The starting design is a 121-residue nanobody directed at serine/threonine-protein kinase 19 from Polyneoptera.

Target sequence: MSKRPSNSNFYGQSKKFRSSASSASSVQVTANERKVDDSYFSNTPSDTEAALLYLKSKFPIEKFEGRLPPVLLVHQIYSVIKCKTLVDRDVNSLQAKGVVRLFKLGGEETALVVVYSDELVNHIIQHCPTKPVINRFLKELIPKVQDVSIDKTLLQELGFTQQEMSDLVRAGLLTLRSTASFWFSFPNAGEFMRTYLKGRKSVLRTIRKCKFSEILQFELEQRKLEKSAKLGMLYHIHDMIGAELVKCIETTSGTLLRLTKK

Starting binder: QVQLVESGGGLVQAGGSLRLSCAASGRISSISPYGWFRQAPGKEREFVAVVLAGGGVTDYAHSVKGRFTISRDNAKNTVYLQMNSLKPEDTAVYYCAVRNIPYGSESKNYWGQGTQVTVSS

Predicted complex (target, then binder):
Amino acid sequence: MSKRPSNSNFYGQSKKFRSSASSASSVQVTANERKVDDSYFSNTPSDTEAALLYLKSKFPIEKFEGRLPPVLLVHQIYSVIKCKTLVDRDVNSLQAKGVVRLFKLGGEETALVVVYSDELVNHIIQHCPTKPVINRFLKELIPKVQDVSIDKTLLQELGFTQQEMSDLVRAGLLTLRSTASFWFSFPNAGEFMRTYLKGRKSVLRTIRKCKFSEILQFELEQRKLEKSAKLGMLYHIHDMIGAELVKCIETTSGTLLRLTKK
Amino acid sequence: QVQLVESGGGLVQAGGSLRLSCAASGRISSISPYGWFRQAPGKEREFVAVVLAGGGVTDYAHSVKGRFTISRDNAKNTVYLQMNSLKPEDTAVYYCAVRNIPYGSESKNYWGQGTQVTVSS
Repeated sequence: MSKRPSNSNFYGQSKKFRSSASSASSVQVTANERKVDDSYFSNTPSDTEAALLYLKSKFPIEKFEGRLPPVLLVHQIYSVIKCKTLVDRDVNSLQAKGVVRLFKLGGEETALVVVYSDELVNHIIQHCPTKPVINRFLKELIPKVQDVSIDKTLLQELGFTQQEMSDLVRAGLLTLRSTASFWFSFPNAGEFMRTYLKGRKSVLRTIRKCKFSEILQFELEQRKLEKSAKLGMLYHIHDMIGAELVKCIETTSGTLLRLTKK
Repeated sequence: QVQLVESGGGLVQAGGSLRLSCAASGRISSISPYGWFRQAPGKEREFVAVVLAGGGVTDYAHSVKGRFTISRDNAKNTVYLQMNSLKPEDTAVYYCAVRNIPYGSESKNYWGQGTQVTVSS
């Protein structure tokens, strides 16, 4: 229940694969698999990371003119990998390795946001003022604190002054959570949240207006969204499926998306 | 059912180029990685290149870095291996592979039948 892909045959190019193919027709390709050491190919990247990289590749970066990095939602991964427990463990592992950073941009009851760490660092360098506190944030704070929030006490213990905390808020790297704590954030996160919430509403309304509150996925993909829905239909389809705002029903005509009750 | 069909192999002189194609059919998830492997006579099958979904993340065996380029065309569900500056030691049967990552079940590797590449000196 908690394993990444059990085909653990995928590793770096520096290793030779040890096996030979056996005879098989094109319909019997499996015979060629039996003698091949494919552990690199089977495990690197994990299925969860393959899903994240796919989702990242579909983020419409050009629509934001450099104001946002690729911003993903953990629940979008559930739209392509069924086992939520596996996904959550793999995402936590990527976070622990520093490959990705997680955020709760809308506060306590909102979805977990994922940004690749290198994209985040580049984004901060591009959009924050060139101040020493920003450099300390990147080099000393982020590597030590991987949670979605941080207490003022811990910031003080790490040597950040009240003025420096105010500078981080002004730069968009922290937002107030309470009188004693902050959420981690990034420049222009508000634009992402507004665009995401408005686009989600627009797509849900489009489906609700369809007969029986359902539509074939390929037909929905052909529908045009409002100009304000910059994230695009594919982004919101993965969002809605992963958040279980729609059910996926397989039909002979393709995948049918139907609004969930209530 | 997943099927992979390679093409584009043949005989070429050292220093030459070939482009291999792999046409994939069947139900393959959009997140599935593709790869190329090769097996020279008397040797084990070895990794050559991999491309992830979206086409932007690739990796290569050190013996082919800078000479070979893997790419994919998602619209045609086809993967390519551009092989430049070919050497006699590149002579092998080249196999296309996919790690299909289906919703709700374990991923599984599928292989093509292979295409022969022969590099003469």

Residues are numbered sequentially along each chain, not by an antibody scheme. All structures and binding outcomes are computed rather than measured.

The binder uses all three complementarity-determining loops (CDRs). CDR1 and CDR2 rest against the target helix carrying L53 and Y54, while CDR3 forms a salt bridge with target D47 and reaches across to S79 through K82. The framework also takes part, covering target Y40 and F41. Each candidate is made from the best design so far, called the parent.

## Candidate 1

The edits are G35T+G104S+Y110W. Binder G35 in CDR1 grazes target F41. In CDR3, G104 grazes target K82 and Y110 has no steady partner. If these edits were made, binding would probably be greatly improved, so this candidate becomes the parent.

T35 packs against target T44, while S104 and W110 gain no contacts. The binder shifts, gaining framework packing on target Y40 and N43 but losing some CDR2 contacts. Threonine may fill space that glycine leaves empty, although no single edit can be credited.

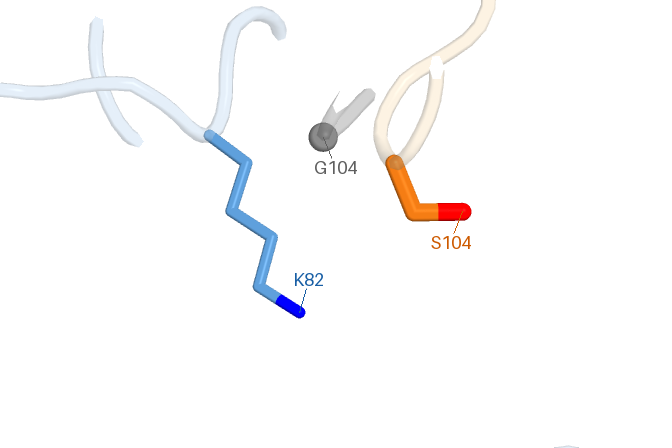
G104S beside target K82, with the old side chain in gray, the new one in orange and target residues in blue. In every panel, a dashed line is a polar contact in that particular model; some don't hold up in repeat predictions, and the text doesn't count them.

## Candidate 2

In I31F+P33D+N109S, the original I31 nestles among target A51, Y54, V80 and I81, and P33 meets target P45. Binder N109 hydrogen-bonds to target D38 and rests on F41. If the binder takes on these edits, its engagement will likely be severely impaired.

The variant has no reliable pose. Crowding at position 31, charge beside a nonpolar ring and a shortened hydrogen-bonding side chain could each contribute.

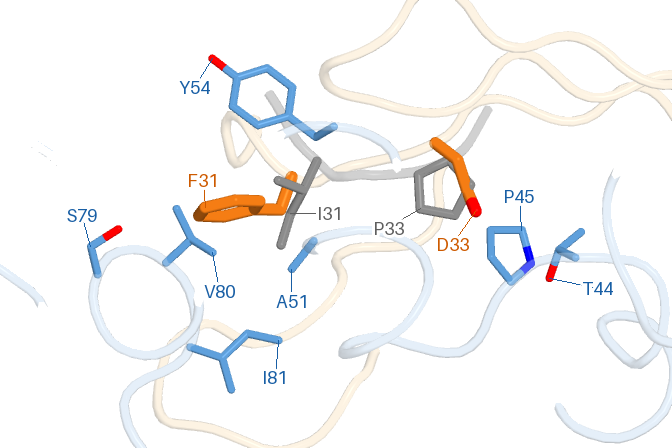
I31F+P33D laid onto the parent's pose, near target P45, A51, Y54, V80 and I81.

## Candidate 3

I31M+Y103P+S107N changes the same isoleucine and two CDR3 residues. Y103 lies along target S79 through K82, sharing a backbone hydrogen bond with K82, and S107 hydrogen-bonds to target D47. When it comes to these edits, predicted binding gets much worse.

The binder cannot be placed with confidence. Proline lacks both an aromatic ring and a backbone NH, making it a plausible, though unisolated, cause.

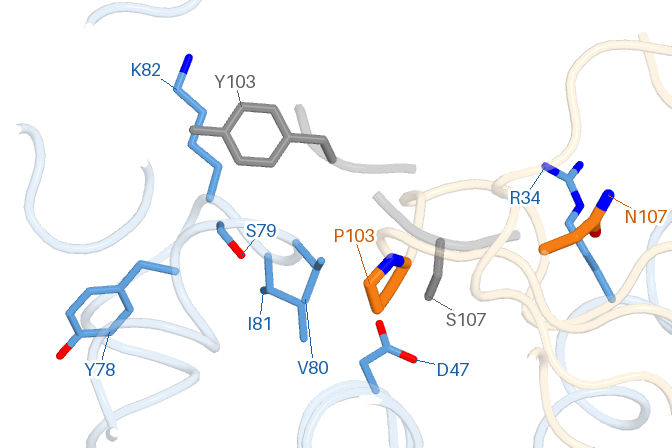
Y103P+S107N laid onto the parent's pose, near target D47 and Y78 through K82.

## Candidate 4

S104P replaces a CDR3 serine that only brushes target K82. Versus the parent, it is predicted to bind far worse.

Proline packs against K82, but the binder moves, Y103 loses its backbone hydrogen bond, and S30 and L52 leave target Y54. The rigid ring probably distorts the loop, costing more than its new contact repays.

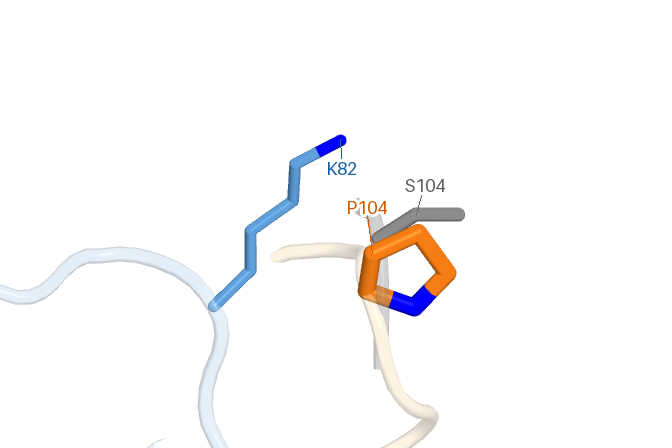
S104P beside target K82.

## Candidate 5

S107T adds a methyl group to the CDR3 serine that hydrogen-bonds to target D47. The modeling suggests that this greatly loosens binding.

No dependable pose emerges. Since threonine keeps the hydroxyl, its branch may crowd the site or turn that hydroxyl away from the aspartate.

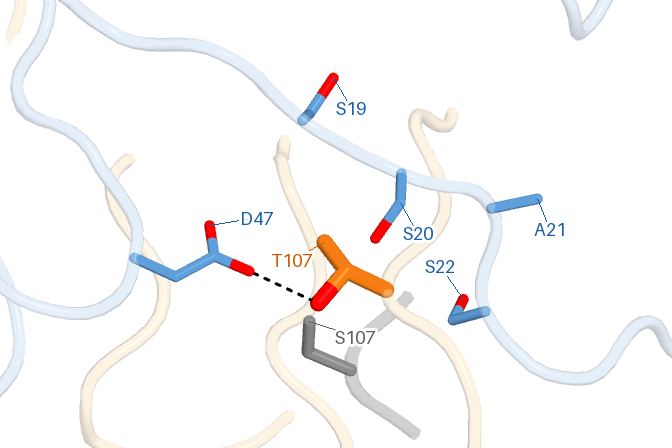
S107T with target D47 and S19 through S22.

## Candidate 6

T35N+G54D+G56L alters the threonine on target T44 and two CDR2 glycines. Binder G54 skims target Y54 and K58, while G56 has no lasting contact. If these edits were made, binding would probably be badly compromised.

The new contacts are uncertain. Asparagine may pack less well than threonine, or the loop may need backbone angles that favor glycine.

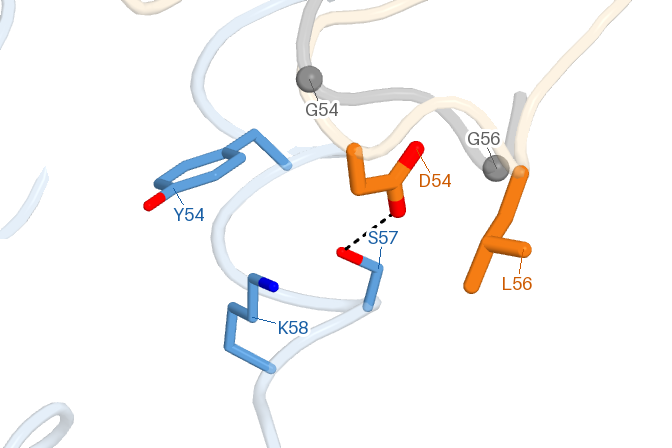
G54D+G56L near target Y54, S57 and K58.

## Candidate 7

G55A changes the intervening CDR2 glycine, which lightly touches target S57. If the binder takes on this edit, its engagement will likely be preserved at about the same level. The parent is retained.

Alanine grazes target L53, Y54 and S57. Binder L52 trades target Y54 for P45 and A50, while binder S30 and V57 lose packing. The gains and losses appear to cancel.

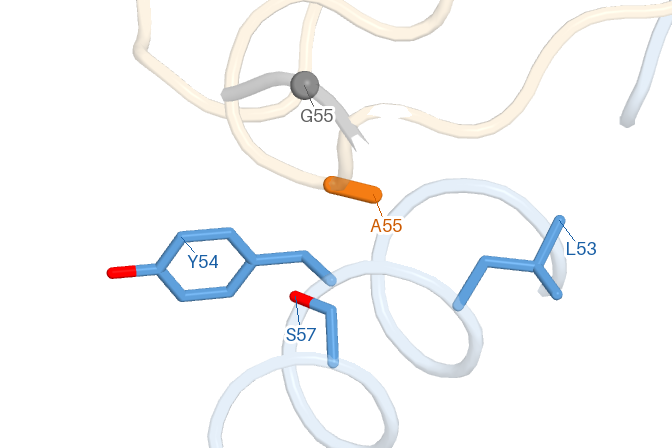
G55A near target L53, Y54 and S57.

## Candidate 8

Y103D puts aspartate in place of the CDR3 ring covering target S79 through K82. With this edit, predicted binding gets much worse.

There is no trustworthy pose. Although target K82 offers a positive charge, a short carboxylate is probably a poor cover for its nonpolar neighbors, V80 and I81.

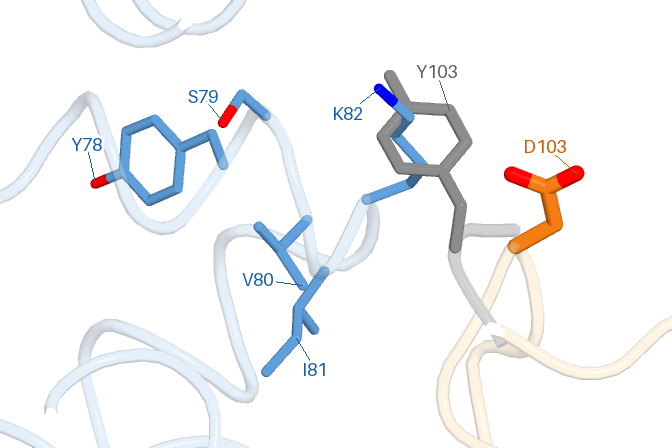
Y103D beside target Y78 through K82.

## Candidate 9

N109G removes the CDR3 side chain that hydrogen-bonds to target D38 and leans on F41. Versus the parent, it is expected to bind far worse.

The binder's placement becomes uncertain. Glycine presumably gives up both interactions and makes the loop more flexible.

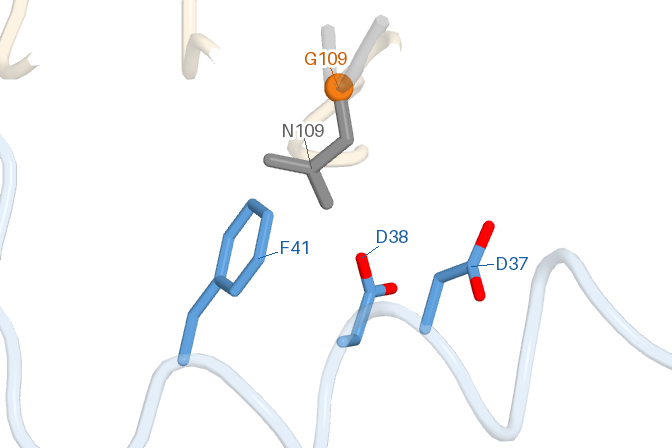
N109G laid onto the parent's pose, near target D37, D38 and F41.

## Candidate 10

T35N+V50T+Y103M changes two residues resting on target T44, along with the tyrosine on target S79 through K82. The modeling suggests that these edits sharply loosen binding.

No convincing pose is available to separate their effects. Greater polarity around T44 and loss of the aromatic ring are both possible causes.

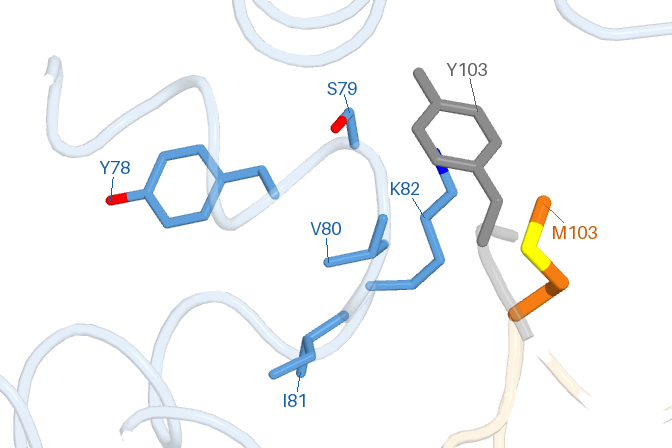
Y103M beside target Y78 through K82.

## Candidate 11

V50Y enlarges the CDR2 valine that touches target T44. If this edit were made, binding would probably be improved, and it is carried into the new parent.

Y50 spans target T44 and P45, and the adjusted pose brings binder L52 onto target A50. Aromatic rings often stack well against proline, so broader coverage of this target loop likely explains the gain.

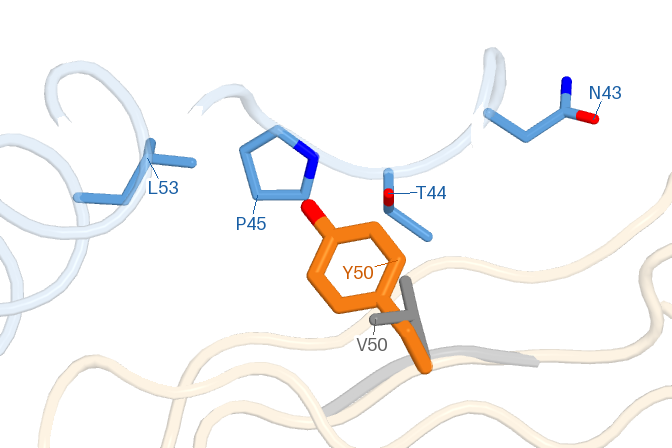
V50Y near target N43, T44, P45 and L53, with the earlier binder laid onto the variant's pose.

## Candidate 12

In S30I+V57T+N109G, the original S30 of CDR1 touches target Y54 and V57 of CDR2 touches target L53. N109 now hydrogen-bonds to target D37 while still resting on F41. If the binder takes on these edits, its engagement will likely be strongly impaired.

I30 and T57 keep their partners, but G109 merely brushes target R34. Among other shifts, binder T35 and F47 leave target T44. Candidate 9 suggests that N109G could account for much of the loss.

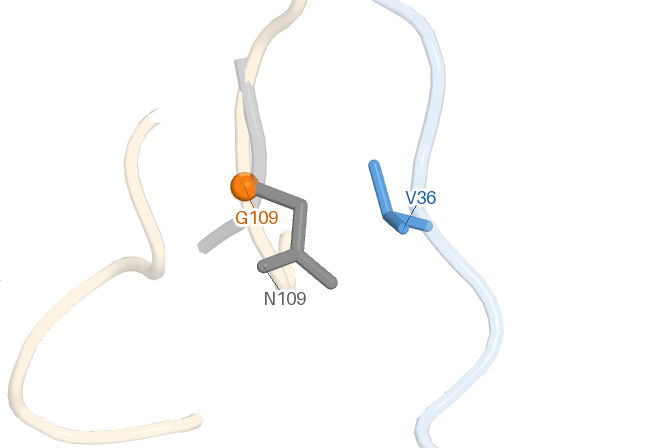
N109G near target V36, with the parent laid onto the variant's pose.

## Candidate 13

S30F+R99S+W110D changes the serine on target Y54, a tryptophan without a steady partner, and R99 of CDR3. This arginine forms a salt bridge with target D47 and hydrogen-bonds to T44 and the P45 backbone. When it comes to this combination, predicted binding gets far worse.

The pose is unresolved. Losing the arginine's polar network is a likely cause, although the other edits may contribute.

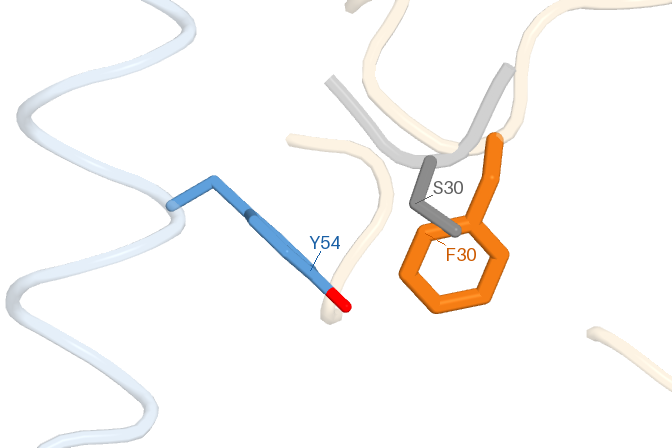
S30F laid onto the parent's pose, beside target Y54.

## Candidate 14

Y50I+G54E+Y103F replaces the tyrosine on target T44 and P45, the glycine skimming target Y54 and K58, and the tyrosine along target S79 through K82. Versus the parent, it is predicted to bind much worse.

F103 keeps the tyrosine's contacts, but I50 loses target P45 and E54 only grazes target K58. Binder T35 and F47 slip off target T44, and L52 off target A50. Poorer coverage of the target loop may be responsible, though the edits are not separated.

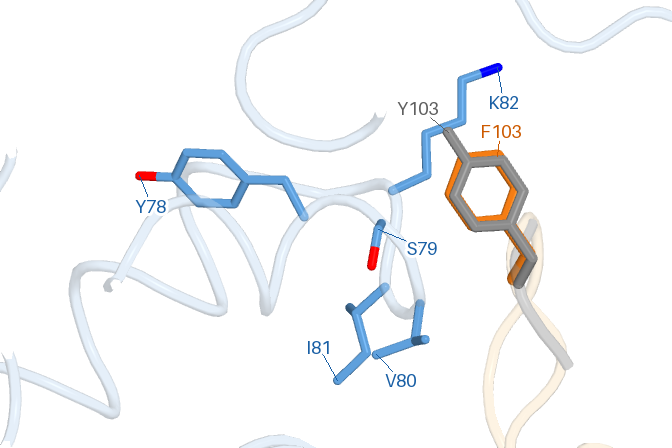
Y103F beside target Y78 through K82.

## Candidate 15

L52F changes the CDR2 leucine seated against target A50, L53 and Y54. The modeled complex suggests that this greatly loosens binding.

The pose shifts, yet phenylalanine touches the same three residues, so the contacts do not explain the result. A flat ring may fit this helix surface less well than leucine does.

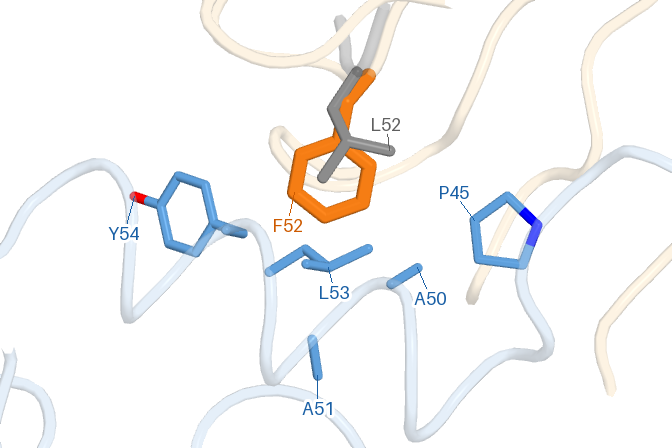
L52F near target P45, A50, L53 and Y54.

## Candidate 16

N109A shortens the asparagine that engages target D37 and F41. If this edit were made, binding would probably be severely compromised.

In a shifted pose, alanine packs against target V36 and F41 and makes a backbone hydrogen bond to R34, but the bond to D37 is gone. These contacts apparently cannot replace an amide paired with the target's acidic patch.

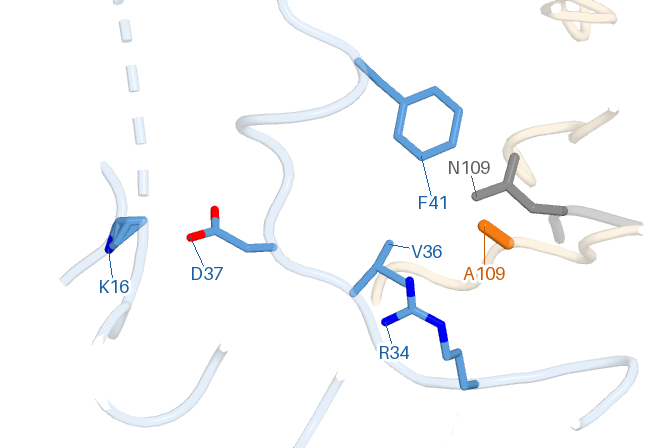
N109A near target R34, V36, D37 and F41.

## Candidate 17

R99M replaces the arginine linking target T44, P45 and D47 with a long, uncharged side chain. If the binder takes on this edit, its engagement will likely be greatly impaired.

No reliable pose remains. Methionine offers neither a positive charge nor side-chain hydrogen-bond donors, suggesting that reach alone is insufficient here.

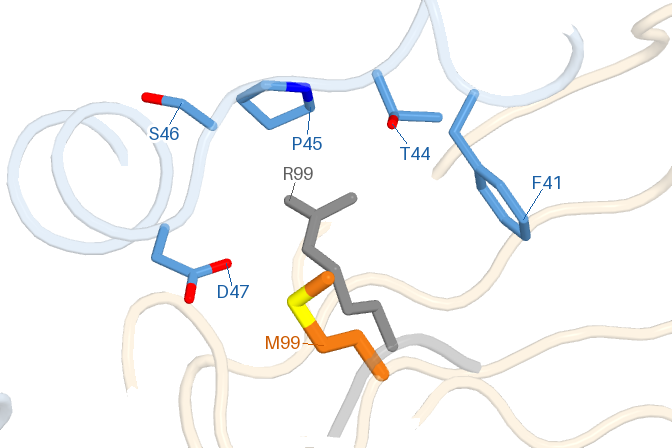
R99M laid onto the parent's pose, near target T44, P45 and D47.

## The resulting design

The best design is candidate 11, which carries G35T+V50Y+G104S+Y110W and is predicted to bind far better than the start.

Final binder: QVQLVESGGGLVQAGGSLRLSCAASGRISSISPYTWFRQAPGKEREFVAYVLAGGGVTDYAHSVKGRFTISRDNAKNTVYLQMNSLKPEDTAVYYCAVRNIPYSSESKNWWGQGTQVTVSS

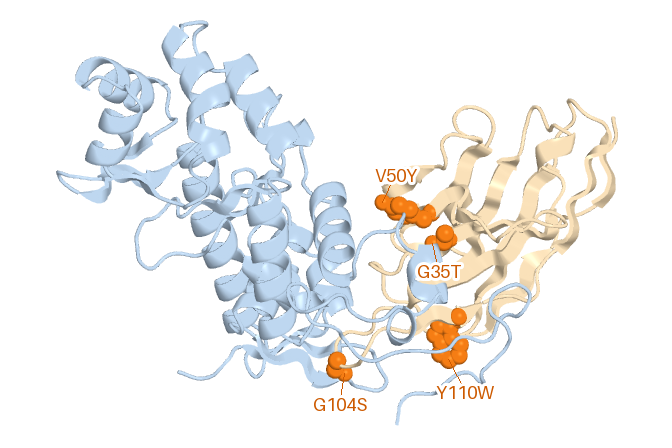
The final complex, with the target in pale blue, the binder in pale orange and side chains that differ from the start as orange spheres.

The predictions favor a binder that covers the target's T44 and P45 loop, with tyrosine at binder position 50 and, less certainly, threonine at 35. Nearby target acids call for well-placed polar partners: R99 and S107 for target D47, and N109 for target D37 or D38. Around these, the favored contacts are largely nonpolar. Binder L52 fits the helix carrying target Y54, binder I31 and an aromatic ring at 103 cover target V80 and I81, and the unedited framework residues F37 and W111 cover target Y40 and F41.

The predictions argue against removing the binder's charge at 99 or amide at 109, and against aspartate at 103 or proline at 104. Added bulk is favored where it reaches new target surface, as at 50, whereas even conservative enlargements, to phenylalanine at 52 or threonine at 107, are best avoided.